# Shaping a nanobody for a bacterial UBP-type domain

A tryptophan in a β-strand, with a second one two positions along, is the landmark of the surface considered here. It belongs to the target, a bacterial UBP-type domain-containing protein, and the binder is a nanobody (VHH). All structures and binding outcomes below are computed predictions, and none comes from an experiment.

Target sequence: MSQSLCEHLLDVDNVVTSKTHVCEECVKTNGEWVHLRVCQTCGATLCCDDSPSQHMTKHFHATGHPVIASAEPGERWLWCNKDEIMAQY

Starting nanobody: ELQLVESGGGLVQAGGSLTVSCAASGFTFSEYLTGWSRQAPGKERELVAYINRRDRIYYEDTVKGRFTISRDNAKNTLYLQMNSLKPEDTAMYYCARWKPDSIYSGYWGQGTQVTVSG

Co-folded model of the target and the binder:
């Protein structure tokens, strides 16, 4: 088995970080989240798949924006929702 | 009832090889992002390797070329073949499954100890 290349991950030049530090959709409904992710296409900060609302995955389905980064302290990784592969940076 | 059972750990000499395995019940490996993490005494748990739902594989740089992850879907079993083992590979090895975008947060078993003496 070989490690696959992901063109979407390769297109990320500078990792976008969270500006809000909250799930921007959860706060509209006083919802809770577990961890935060940042869309690398538009910069939205939204909750992860361990969260009740899974807003970042909903964002992917709505927009097609493929790559997210962790917004958690000390975590330096990207995830491509389209190809389901990760890269550390 | 969801279970992950690691096995195959042990004591091995530096430069040696060892294969650990993980049997799953309550879910099917091919439907999840699955793989191996490890934790050495006094260190944080770190990702070693994974296979995603599209059979793509990832290795951490420190094990790339030495470790091979594989999955037997008929047996619902995950394997990690470790070659050219080094003392710094000494750790508790955990089989895990993750949700897609939660690769450092997931469900894992009790672990199997791998000790590499040099």

Residues are numbered sequentially along each chain, without an antibody numbering scheme. Every edit is in the nanobody, and each mutant is made from, and compared with, the best design so far.

## CDR3 and its neighbouring loops

What does F29L+R56I+D101Y+Y104E do to the starting design, which has no reliable placement on the target? This mutant, with edits in all three CDRs, ranks lower and is set aside. It has no reliable placement either, so contacts cannot explain the difference.

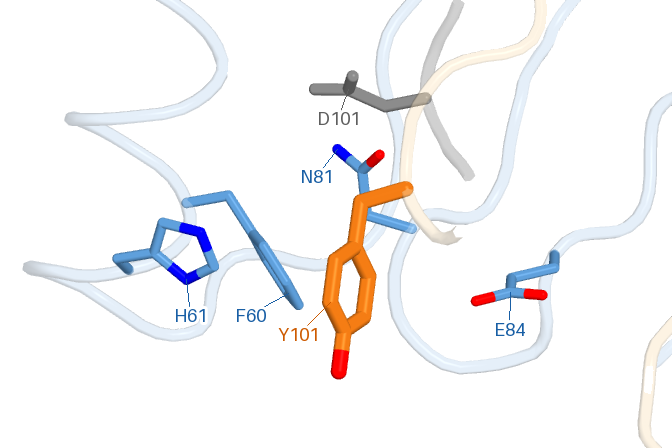
D101Y is shown near target F60, H61, N81 and E84, with the old binder overlaid on the new pose, the old side chain gray, the new one orange and target residues blue. These views use one predicted model apiece and draw its polar contacts as dashes; a bond that most other predictions lack is treated as absent in the text.

What if a stretch of CDR3 in the same unplaced design is rewritten as K99S+P100N+D101W+S102D? The change is predicted to be advantageous, and all four edits are carried forward. The nanobody now has a defined position. Its W101 lies against target T57, F60 and H61, on a helix, and against target N81, to which its backbone also hydrogen-bonds. Binder D102 forms a salt bridge with target R37, touches target C48 and D49, and hydrogen-bonds to the D49 backbone despite their like charges. Binder S99 also hydrogen-bonds to target D49, while binder N100 only grazes the surface.

An aromatic ring for the helix and an acid for the arginine plausibly anchor the loop, though no single edit can take the credit.

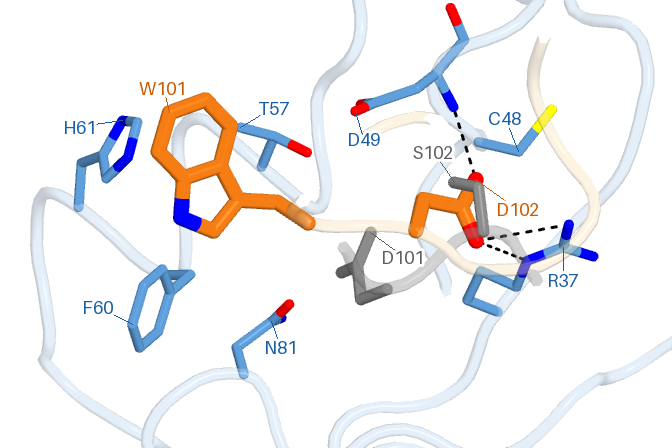
D101W and S102D are shown among target R37, C48, D49, T57, F60, H61 and N81, with the old binder overlaid on the new pose.

Binder I103 rests on a hydrophobic patch formed by target W77, W79 and M86, so how does I103W fare? It brings a large predicted loss, and isoleucine stays. The mutant cannot be placed with confidence, perhaps because an indole is too bulky for the space beside the two target tryptophans.

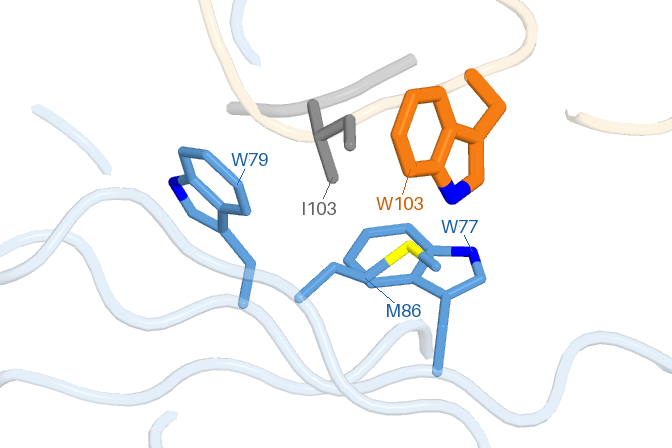
I103W is overlaid on the earlier pose beside target W77, W79 and M86.

What follows from D102Y, which replaces the acid paired with target R37 and lying against target C48 and D49? The edit is expected to reduce affinity sharply and is dropped. No dependable pose remains. Tyrosine cannot supply the salt bridge, and its ring may also crowd the site.

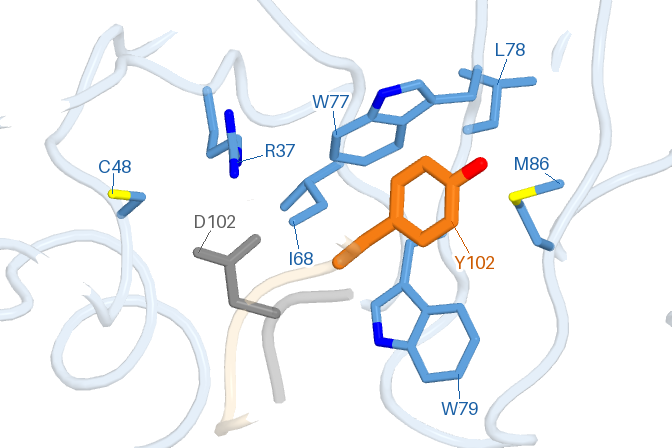
D102Y is overlaid on the earlier pose near target R37, C48, I68, W77 and W79.

## The CDR2 edge and the tryptophan patch

In CDR2, binder R56 just brushes target S4 and I85, so does R56M make a difference? It is predicted to be tolerated, ranking about the same, and arginine is retained. The methionine lies against target I85, and binder S105 gains a hydrogen bond to the backbone of target D49. Meanwhile binder N52 loses its packing with target E84, and binder Y59 and K64 lose contacts with target Q3. These shifts may offset one another, and a positive charge at position 56 seems dispensable.

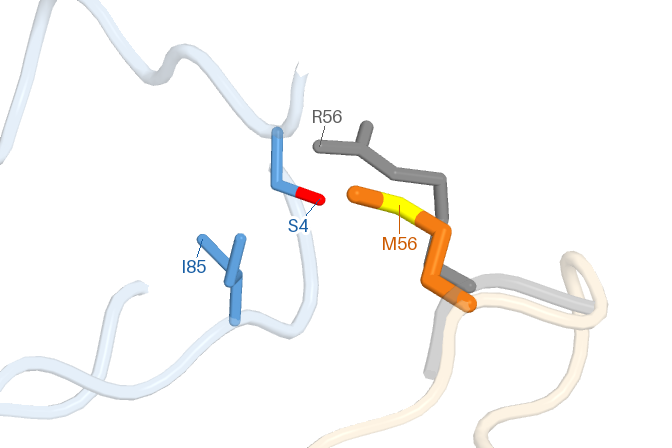
R56M is shown beside target S4 and I85.

How does W98Y+W101Y+D102S+I103P fare, when binder W98 has no consistent partner and the other three meet the target's helix, R37 and tryptophan patch, respectively? The combination is predicted to be damaging and is not kept. Its placement is uncertain. Removing the salt bridge is one possible cause, but four simultaneous edits cannot be judged individually.

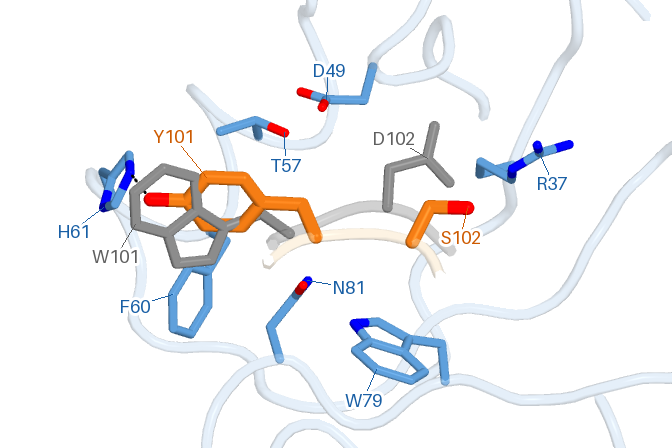
W101Y and D102S are shown with target R37, D49, T57, F60, H61, W79 and N81.

What does I103P do alone, where isoleucine meets target W77, W79 and M86? It ranks far higher and becomes the best design so far. Proline touches the same three residues. Binder S105 gains a hydrogen bond to the backbone of target D49, while binder D102 loses its own. The backbone bond from binder W101 to target N81 also goes, as does the contact of binder Y58 with target M86.

These exchanges do not obviously explain so large a predicted gain. Proline restricts the backbone and may hold CDR3 in a shape that fits the patch. Its presence in the previous mutant shows how a group of edits can conceal a useful one.

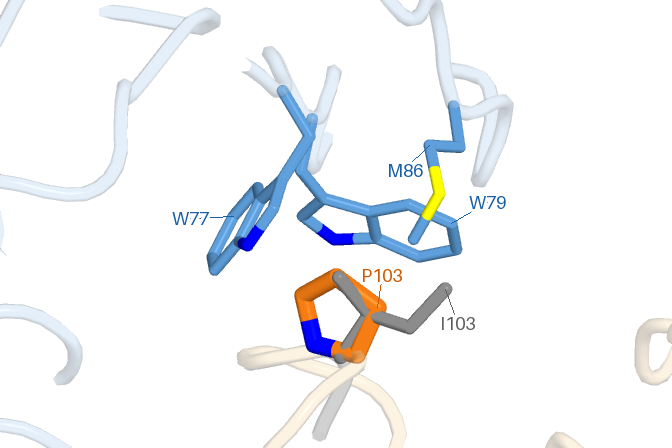
I103P is shown against target W77, W79 and M86.

What happens with Y58H+N100F+P103L+S105K? Beforehand, binder Y58 touches target Q3 and Q88, binder N100 skims target W79, N81 and E84, the proline sits on the patch, and binder S105 hydrogen-bonds to the backbone of target D49 and D50. The mutant is predicted to destabilize the complex greatly and is discarded. With no clear pose, the cause is open, though the loop both loses its proline and must accommodate three larger side chains.

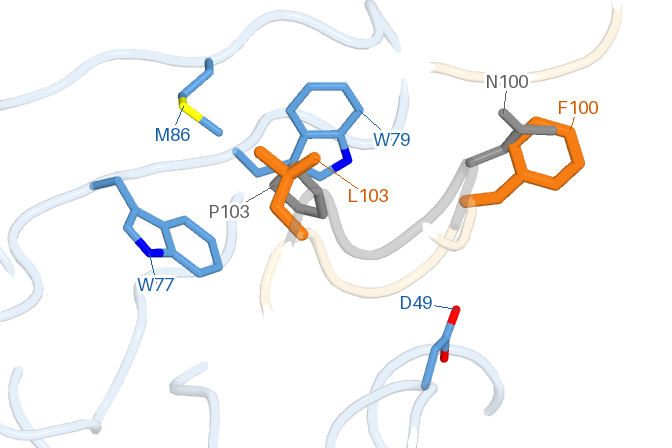
P103L and N100F are overlaid on the earlier pose near target D49, W77, W79 and M86.

## Along the target's strands

Binder R56 now lies against target I85, so what does shortening it with R56S do? The mutant ranks far lower, cannot be positioned reliably and is not adopted. Since methionine is predicted to be tolerated here in an earlier design, the likely need is a side chain long enough to cover the target isoleucine, which serine is not.

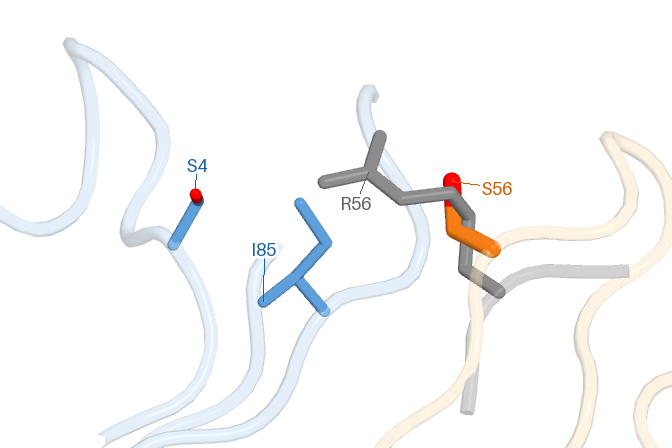
R56S is shown beside target S4 and I85.

Binder N52 touches target E84 and hydrogen-bonds to its backbone, so what comes of N52K? A large predicted loss follows, and asparagine stays. No trustworthy pose emerges. Lysine might seem a natural partner for glutamate, but the existing bond is to the main chain, and a short amide probably fits that geometry better than a long amine.

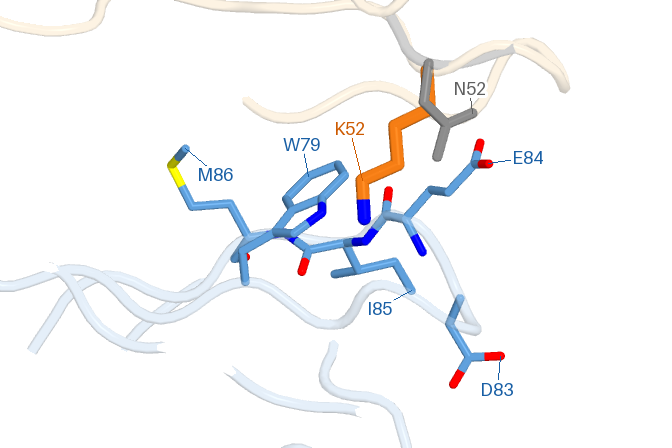
N52K is overlaid on the earlier pose near target W79, D83, E84, I85 and M86.

What is the effect of Y104E, at a CDR3 tyrosine that leans on target W77 and M86? It is predicted to be severely damaging and is rejected. The nanobody no longer has a definite position. Glutamate presumably gives up the ring's broad contact and puts a charge against nonpolar side chains, where shedding water is costly.

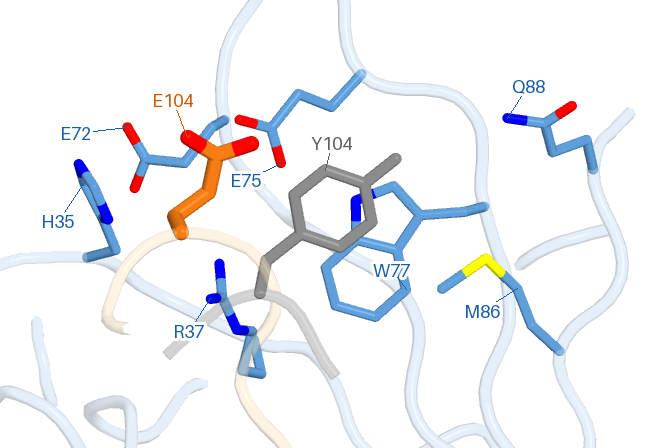
Y104E is overlaid on the earlier pose near target R37, E72, E75, W77 and M86.

How does the design respond to Y58T+Y59T+N100T+P103A? Binder Y58 hydrogen-bonds to target Q88 and touches target Q3, which also bonds to the backbone of binder Y59. Binder N100 makes only glancing contact, and binder P103 covers the patch. Affinity is expected to fall steeply, so none of these edits is kept. The smaller side chains may leave gaps in both CDR2 and CDR3, but without a reliable pose the loss cannot be traced.

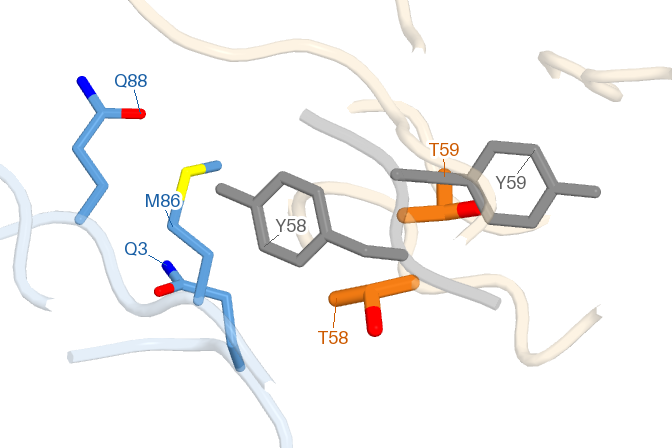
Y58T and Y59T are shown with target Q3, M86 and Q88.

What about D102S alone, at the aspartate that pairs with target R37 and touches target D49? It ranks far lower, has no settled placement and is left behind. Serine is small, so crowding is an unlikely explanation. The missing negative charge is the simplest reason that covers both serine and tyrosine.

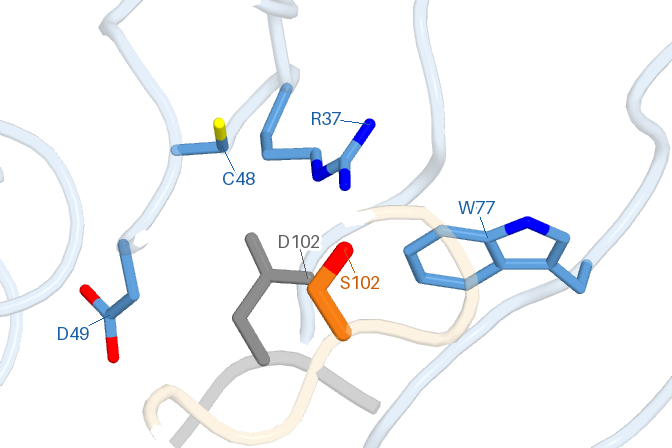
D102S is overlaid on the earlier pose beside target R37, C48, D49 and W77.

In CDR2, binder Y50 lies on target M86 and hydrogen-bonds to its backbone, so how does Y50R compare? The edit is predicted to destabilize the complex strongly, and tyrosine remains. The mutant's pose is unresolved. Arginine can donate hydrogen bonds too, but its flexible, charged chain probably cannot replace a ring that covers methionine while positioning a hydroxyl.

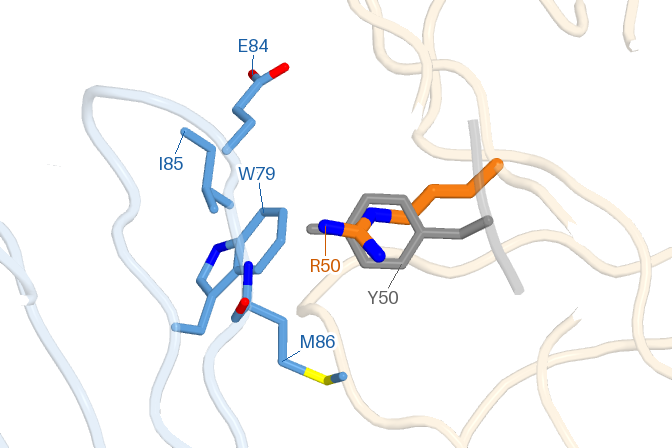
Y50R is shown with target W79, E84, I85 and M86.

## Between the target's arginine and its helix

What does D102W do in place of the acid next to target R37 and D49? The predicted loss is large, no convincing pose is found, and aspartate is kept. A small polar residue and two aromatics have now each ranked far lower here, which points to the salt bridge as the feature that matters.

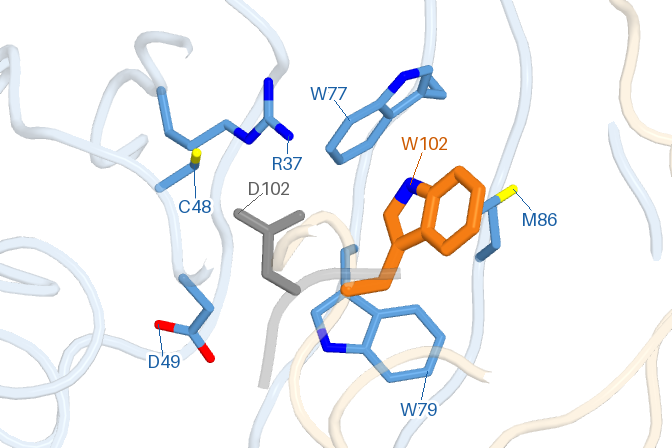
D102W is overlaid on the earlier pose among target R37, C48, D49, W77, W79 and M86.

Where does N100P+W101Y+D102S+P103L rank, altering the lightly engaged asparagine and the binder residues facing the target's helix, R37 and tryptophan patch? It falls far below the best design so far and is dropped. There is no reliable pose to inspect. D102S alone is predicted to be very damaging and could account for the result, so little can be inferred about the other edits.

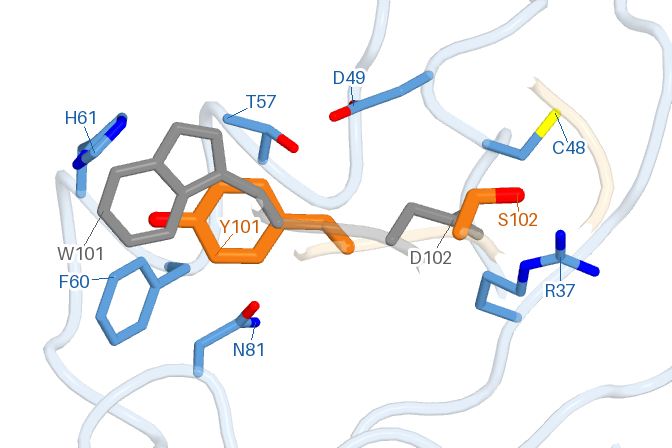
W101Y and D102S are overlaid on the earlier pose near target R37, D49, T57, F60, H61 and N81.

What does W101Y do by itself, where the tryptophan contacts target T57, F60, H61 and N81? It is expected to enhance affinity and is carried forward. Tyrosine keeps the same partners. Elsewhere, binder R53 gains packing against target E84, binder R54 gains a salt bridge to that glutamate, and binder D102 recovers its hydrogen bond to the backbone of target D49. The smaller ring may cover the helix while letting both loops settle more closely. Both earlier mutants containing this edit also carry D102S, which may mask its benefit.

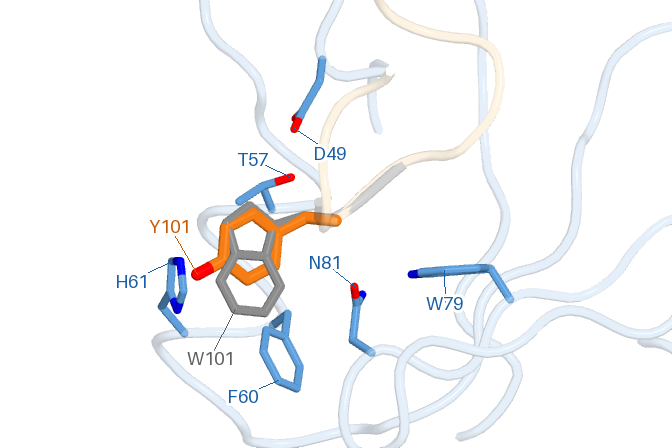
W101Y is shown with target D49, T57, F60, H61, W79 and N81.

What results from R53Y+I57N+Y101H+G106N? Binder R53 forms a salt bridge with target E84, binder I57 touches target M1, binder Y101 covers the helix, and the backbone of binder G106 hydrogen-bonds to target D50. The set is predicted to be highly damaging and is not adopted. Its placement is uncertain, so the lost charge pair, reduced nonpolar contact and an altered loop shape all remain possible causes.

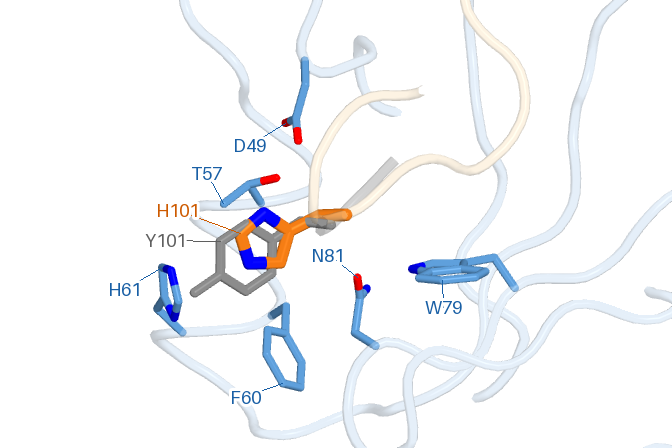
Y101H is shown with target D49, T57, F60, H61, W79 and N81.

## The whole interface

The best design overall carries K99S+P100N+D101Y+S102D+I103P relative to the start, all in CDR3. It ranks far higher than the starting nanobody, and its interface is predicted with confidence.

Final nanobody: ELQLVESGGGLVQAGGSLTVSCAASGFTFSEYLTGWSRQAPGKERELVAYINRRDRIYYEDTVKGRFTISRDNAKNTLYLQMNSLKPEDTAMYYCARWSNYDPYSGYWGQGTQVTVSG

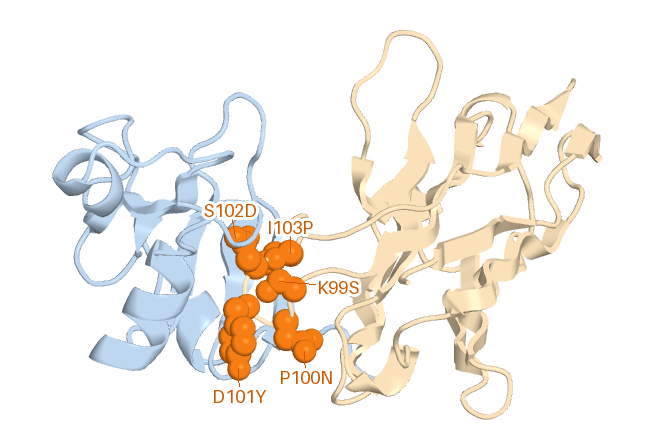
The whole final complex is shown with the target pale blue, the binder pale orange and the side chains that differ from the start as orange spheres.

What does this target want from a binder? The predictions favor a CDR3 that serves three neighbouring surfaces: an aromatic at 101 for the target's helix, preferably tyrosine over tryptophan; aspartate at 102 for target R37; and a compact proline at 103, followed by tyrosine at 104, for the patch of target W77, W79 and M86. Small binder residues S99, S105 and G106 add hydrogen bonds to target D49 and D50, though none is tested alone.

In CDR2, the predictions favor binder Y50 and N52 for bonding to the target's strand backbone, and a long side chain at 56 over target I85. Binder R53 and R54 pair with target E84, and binder Y58 meets target Q3 and Q88, although their separate contributions are unknown. The changes to avoid are removing the acid at 102, putting a bulky ring at 103, cutting 56 down to serine, and introducing charged residues like those tried at 50, 52 and 104.